The binder covers a largely helical patch on nuclear transport factor 2 from Theileria, together with nearby strand and loop residues. The patch combines aromatic and aliphatic side chains with several glutamines and a few charged groups.

Target sequence: MSTDMNSNFSQIGLQFTKMYYHLMETDRRGLSQFYTNDSMMTFENNSFKGQAQILEKLLSNPSSKYAILTCDFQPSPNNGVVGFVMGDLSVDNNPPMKFAHMFQLFPNGNSYFVLNDIFRLCIG

Starting minibinder, 67 residues: RKKTPEEIAELQRLSNSNKAFVKAQIAEEIEAAGGEDVSREEFREIMARNAEIFKVFQKMPEDALEQ

This is the structural model for those sequences.
Amino acid sequence: MSTDMNSNFSQIGLQFTKMYYHLMETDRRGLSQFYTNDSMMTFENNSFKGQAQILEKLLSNPSSKYAILTCDFQPSPNNGVVGFVMGDLSVDNNPPMKFAHMFQLFPNGNSYFVLNDIFRLCIG
Amino acid sequence: RKKTPEEIAELQRLSNSNKAFVKAQIAEEIEAAGGEDVSREEFREIMARNAEIFKVFQKMPEDALEQ
């Protein structure tokens, strides 16, 4: 096993989460900066591969407000960061729904990209 | 693969957007810490912490300025 474990995993995970949901609410197209051709996203029961498909799906979703309730981060090999986020998602003034979001980050030059992305609404 | 002028412009836009976000986060941390009552030492700690995280989220790869 590699000794390249990310010692800054909590800081990186938290800042990524804040920036991700900020962009999701205010500049959703900007999320393209976090995805590459190798990225894969599962959104509910559907899977998307690569920056274009992932961004198309995210842009097709209704505008929403997100409130992060908990987030957990762990280091992974190759200086990666695993994150698990839970919170509330609201469309318009409707009652919030719980969501869970798992992501795997890896370094890409001086930044990070999302390799794996799983998003679930926790309803039923 | 060489980036088009449009791709370079989008990278610059994203870089500027990320910088604005970090600036907003710093302002929020200062307010939460007491606003104008924040000590000089606490202010420096907030600035230093955010400067390091900002470097991690730069959107211009090493050769983004190639052309």

All structures and outcomes here are computed predictions, and none has been checked by experiment. Edits are always to the binder, and each trial is compared with the current lead, initially the starting design.

## Trial 1: P61->A

P61->A, in helix 2, gives a predicted gain. The starting design cannot be placed reliably on the target, whereas the variant can, with A61 resting against target Q33. Proline lacks the amide hydrogen that helical hydrogen bonding needs, so alanine may steady this stretch. The variant becomes the current lead.

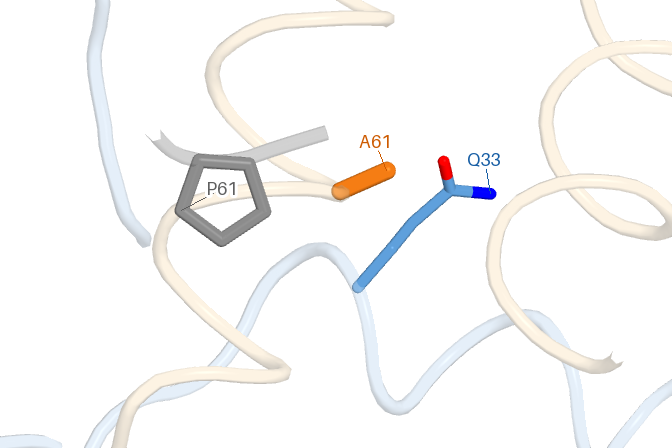
P61->A beside target Q33, with the old binder overlaid on the new pose; close-ups show old side chains in gray, new ones in orange and target residues in blue. Here and below, any dashes link polar atoms that lie close in one sampled model; the text goes by what most predictions agree on, which may be fewer bonds.

## Trial 2: E28->K

With E28->K, in helix 1, predicted affinity is lower. E28 only grazes target K18, yet the variant has no dependable placement. The charge reversal probably turns attraction into repulsion, which needs no close contact. E28 stays.

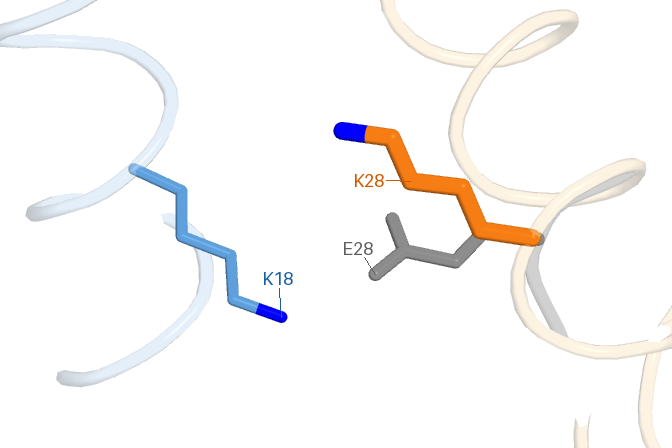
E28->K near target K18.

## Trial 3: R13->L

R13->L, in helix 1, brings a large predicted loss. R13 forms a salt bridge with target D27, and the binding mode becomes uncertain without it. Leucine is shorter and uncharged, so it presumably leaves the carboxylate without a partner. R13 is retained.

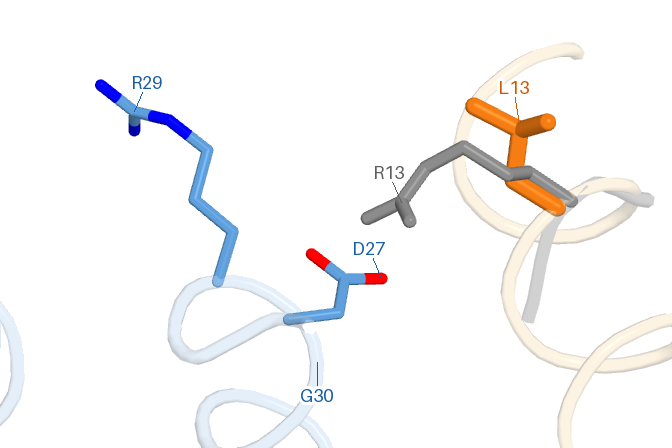
R13->L with target D27, R29 and G30.

## Trial 4: E29->R/A61->V

Predicted binding is greatly reduced by E29->R/A61->V. In the current lead, E29 of helix 1 brushes target Q15 and A61 meets target Q33; the variant finds no clear position. The reversed charge or the branched valine could be responsible, and neither is kept.

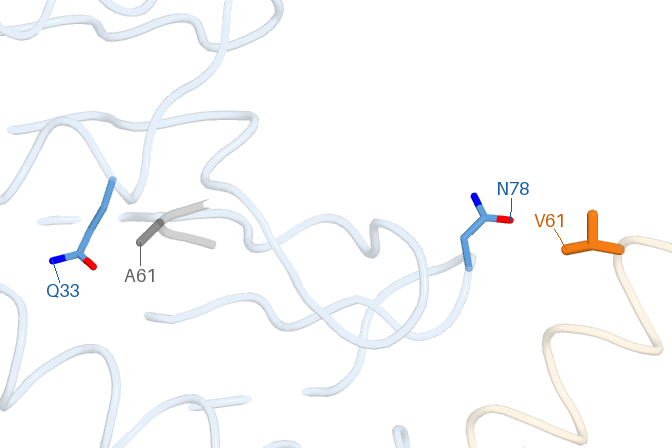
A61->V with target Q33 and N78, the variant overlaid on the earlier pose.

## Trial 5: I53->A

I53->A, in helix 2, leaves predicted binding essentially unchanged. Isoleucine lies against target I12 and Q15, while alanine only just reaches Q15. The contacts do not explain why the lost packing costs so little. The current lead keeps I53.

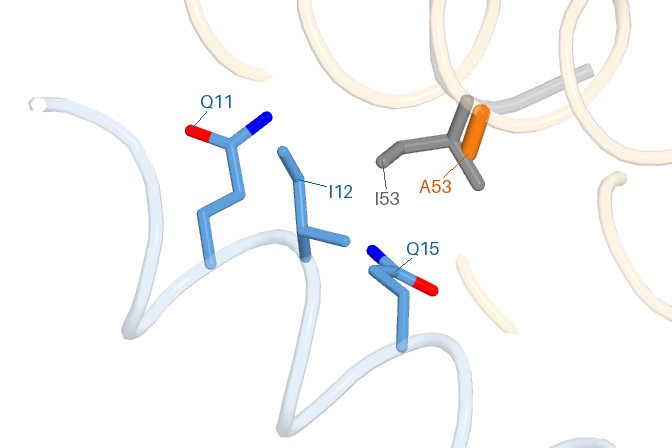
I53->A with target Q11, I12 and Q15.

## Trial 6: R13->E/A61->L

For R13->E/A61->L, the predicted effect is strongly negative. Glutamate puts a like charge where arginine pairs with target D27, and leucine adds bulk where alanine meets target Q33. Either could explain why no reliable complex emerges, and both are dropped.

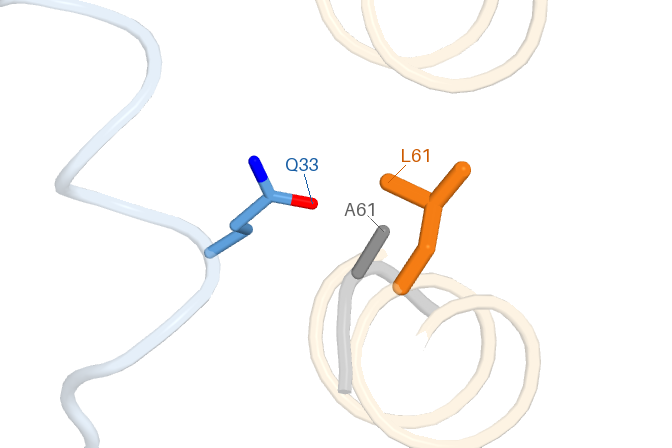
A61->L beside target Q33, the variant overlaid on the earlier pose.

## Trial 7: F21->L/D63->P

Predicted affinity is much lower with F21->L/D63->P. F21 of helix 1 lies across target K18, M19 and H22, and D63 of helix 2 hydrogen-bonds to target N108. The variant's placement is uncertain, perhaps because leucine covers less surface, proline disturbs the helix, or both. Neither edit carries forward.

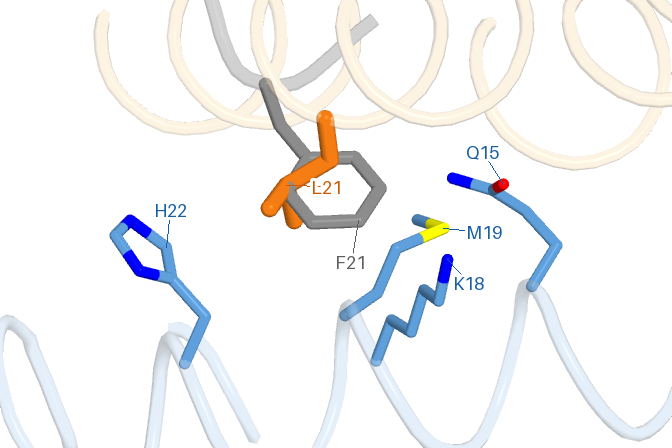
F21->L with target Q15, K18, M19 and H22.

## Trial 8: K59->I

K59->I, in helix 2, produces a predicted loss. Lysine leans on target S111, but the variant has no well-defined binding mode. A flexible side chain with a charged tip may suit this polar spot better than a branched hydrocarbon. K59 stays.

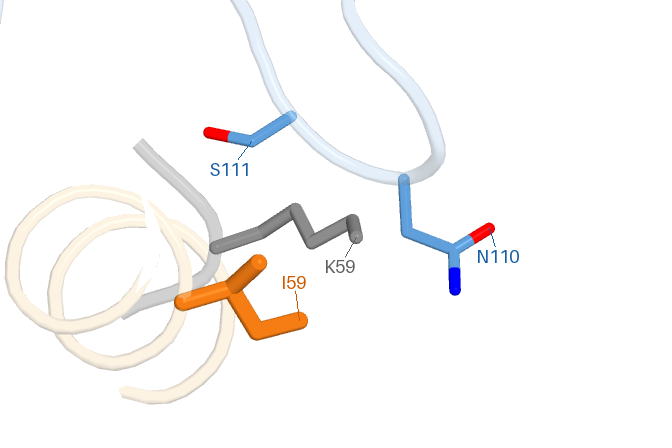
K59->I near target N110 and S111.

## Trial 9: E29->R

On its own, E29->R sharply reduces predicted binding and is discarded. The complex is again uncertain, so this edit could account for trial 4 without any harm from valine. Glutamate's faint contact with target Q15 does not explain so large an effect, though its charge may matter.

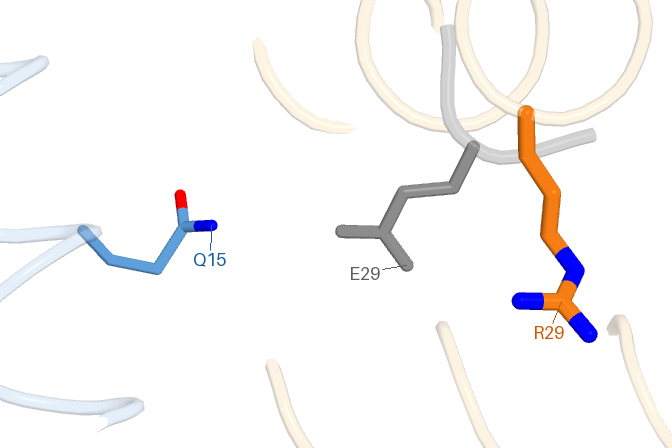
E29->R beside target Q15, the variant overlaid on the earlier pose.

## Trial 10: A61->F

A large predicted loss follows A61->F. Alanine fits against target Q33, whereas the phenylalanine variant cannot be positioned with confidence. There is probably too little room for a ring, a reading consistent with the earlier valine and leucine variants. A61 remains.

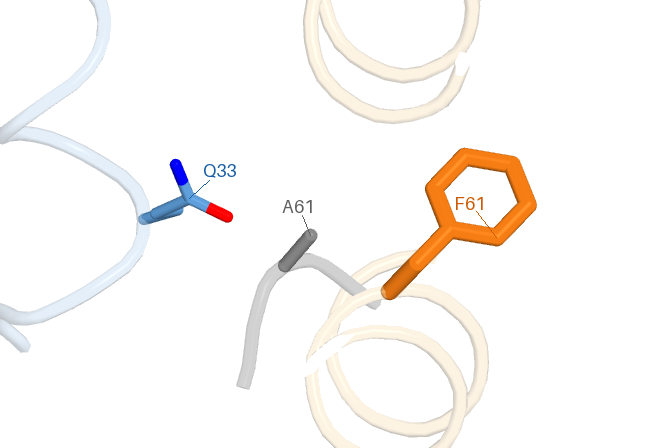
A61->F beside target Q33.

## Trial 11: N18->G

N18->G, in helix 1, makes predicted affinity much lower. Asparagine touches target M19 and hydrogen-bonds to target Q33. Glycine has no side chain for either role and tends to loosen helices, which may be why the variant lacks a settled position. N18 stays.

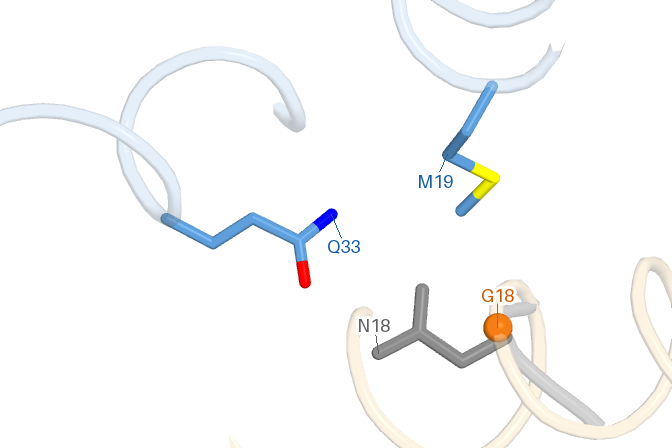
N18->G with target M19 and Q33, the variant overlaid on the earlier pose.

## Trial 12: M60->F

The predicted effect of M60->F, in helix 2, is about neutral. Methionine contacts target F16, F34 and Y112, with a backbone hydrogen bond to S111. Phenylalanine keeps F34 and Y112 and adds Q33.

Elsewhere, binder Q25 gains a hydrogen bond to target K18 and binder I53 reaches target Q11. Binder L14 and A61 lose target Q33, and binder V56 trades its backbone hydrogen bond to target S111 for packing. These shifts appear to cancel, and M60 is kept.

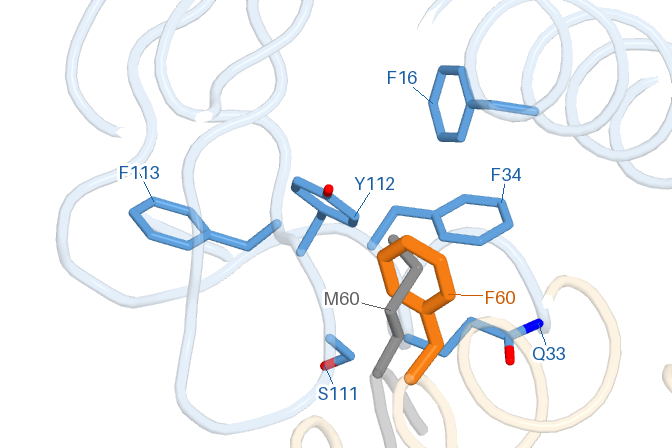
M60->F among target F16, Q33, F34, S111, Y112 and F113.

## Trial 13: R13->K

R13->K greatly reduces predicted binding. The positive charge survives, but the arrangement with a salt bridge to target D27 gives way to an uncertain one. Arginine's longer reach and forked guanidinium group seem to matter beyond charge alone, and R13 remains.

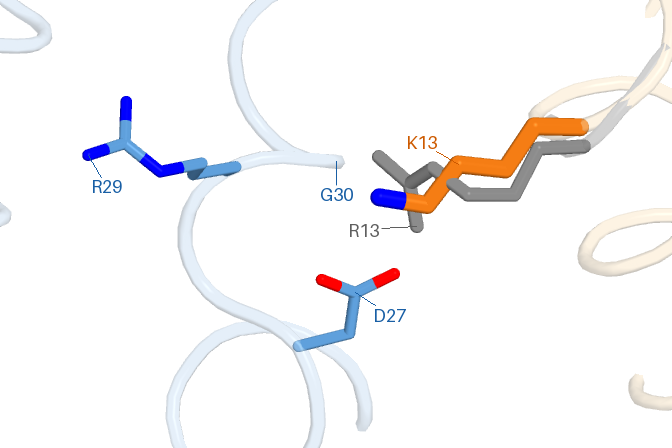
R13->K with target D27, R29 and G30.

## Trial 14: V56->I/D63->N

V56->I/D63->N, both in helix 2, yields a large predicted gain. I56 preserves the backbone hydrogen bond to target S111 and adds packing against target I12 and Y112. N63 only skims target N108, to which D63 hydrogen-bonds. Isoleucine's extra carbon plausibly fills a nonpolar gap, but the two contributions cannot be separated. Both edits enter the current lead.

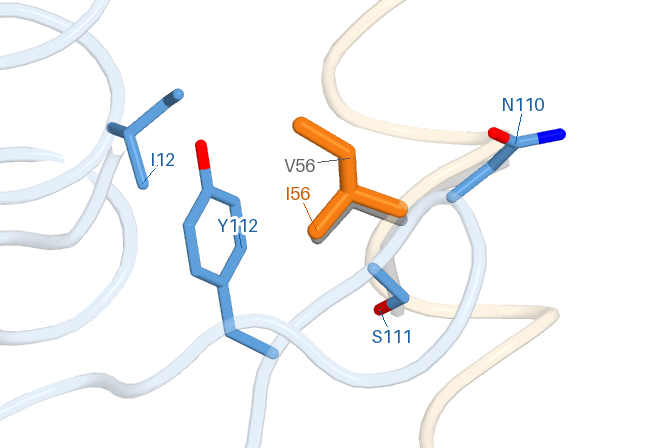
V56->I with target I12, N110, S111 and Y112.

## Trial 15: E29->Y

With E29->Y, the predicted effect is strongly negative. Tyrosine replaces light contacts to target Q11 and Q15 with a hydrogen bond to Q15, while binder F57 loses contact with target F16. Arginine also fares poorly here, suggesting a preference for negative charge or less bulk. E29 stays.

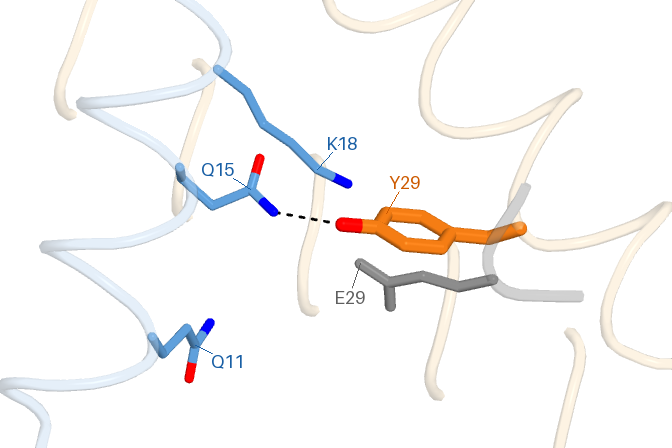
E29->Y with target Q11, Q15 and K18.

## Trial 16: I53->M

Predicted affinity is higher with I53->M. Both side chains lie against target I12 and Q15, so the contact partners do not explain the gain. Since alanine does about as well as isoleucine, flexible methionine may achieve a fit that neither offers. M53 joins the current lead.

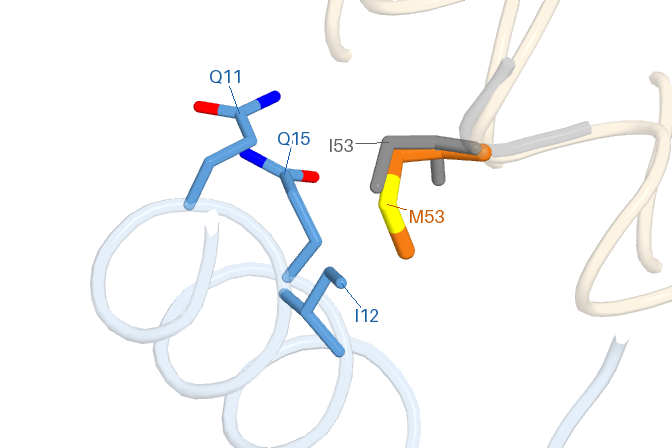
I53->M with target Q11, I12 and Q15.

## Trial 17: I56->Q

I56->Q results in a predicted loss. Glutamine keeps target Y112 and the backbone hydrogen bond to S111, but loses I12. Binder M53 also loses target I12, binder F57 loses target Q15, and binder M60 exchanges target Y112 for F16 and Q33. A polar amide probably unsettles this hydrophobic cluster, and I56 is retained.

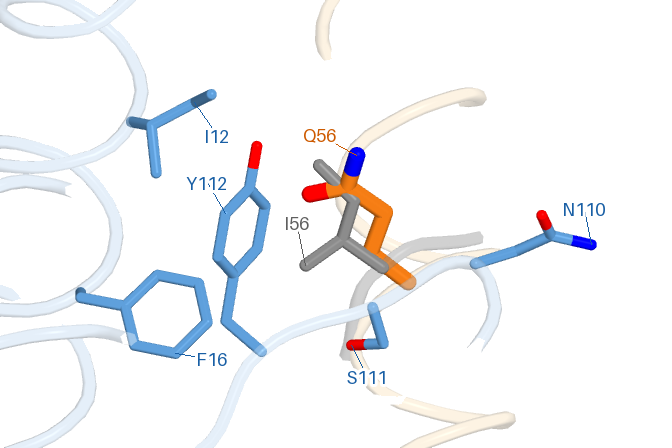
I56->Q among target I12, F16, N110, S111 and Y112.

## Trial 18: M53->F/N63->D

M53->F/N63->D lowers predicted affinity. F53 keeps target I12 and Q15 and adds Q11. D63 hydrogen-bonds to target N108, whose backbone N63 engages in the current lead. The rigid ring or the restored charge may be unfavorable, but the contacts do not say which. Both edits are dropped.

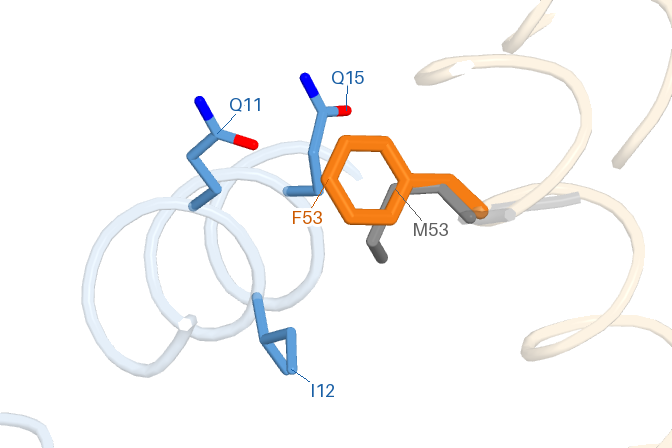
M53->F with target Q11, I12 and Q15.

## Trial 19: F57->Y/M60->I

Predicted binding is much reduced by F57->Y/M60->I, both in helix 2. F57 nestles among target Q15, F16, M19 and F34, and M60 meets target F34 and Y112; the variant has no trustworthy placement. A buried hydroxyl, a branched side chain or both may spoil the fit. Neither edit is kept.

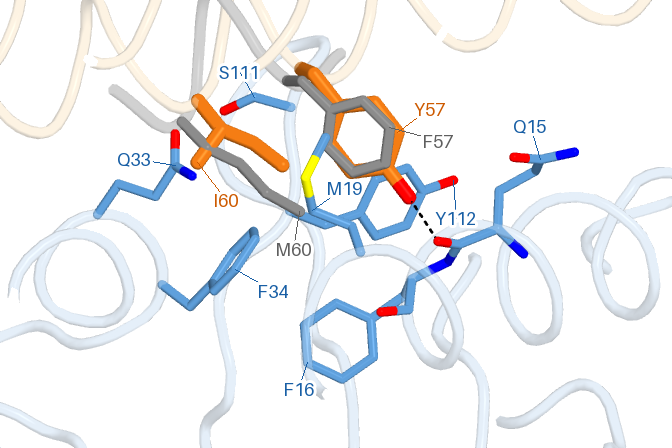
F57->Y/M60->I among target Q15, F16, M19, Q33, F34, S111 and Y112.

## The final design

The best design comes from trial 16 and carries I53->M/V56->I/P61->A/D63->N. Its predicted affinity is much higher than the starting design's, and its interface is modelled with confidence.

Final sequence: RKKTPEEIAELQRLSNSNKAFVKAQIAEEIEAAGGEDVSREEFREIMARNAEMFKIFQKMAENALEQ

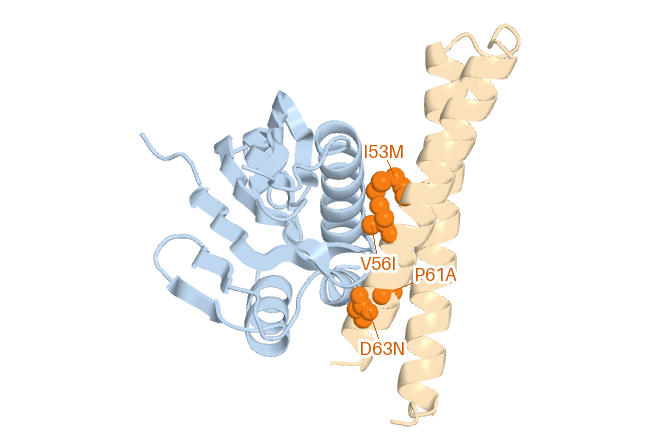
The final complex, with the target pale blue, the binder pale orange and side chains that differ from the start as orange spheres.

## What this target wants

The predictions favor a hydrophobic face on binder helix 2, where M53, I56, F57 and M60 cover target I12, Q15, F16, M19, F34 and Y112. On that helix, 53 does best with flexible methionine, 56 prefers isoleucine to a polar amide, and 60 accepts methionine or phenylalanine. Lysine suits 59 and a small helix former suits 61. Support for F57 and N63 comes only from paired edits.

On helix 1, they favor R13 for target D27, N18 for target M19 and Q33, and glutamates at 28 and 29 for target K18 and Q15. The ring of binder F21 also looks useful, although it is never edited alone.

They argue against replacing binder R13, even with lysine, or reversing the charge of either glutamate. Glycine at 18, tyrosine at 29, isoleucine at 59, and proline or a bulky ring at 61 are likewise predicted to weaken binding.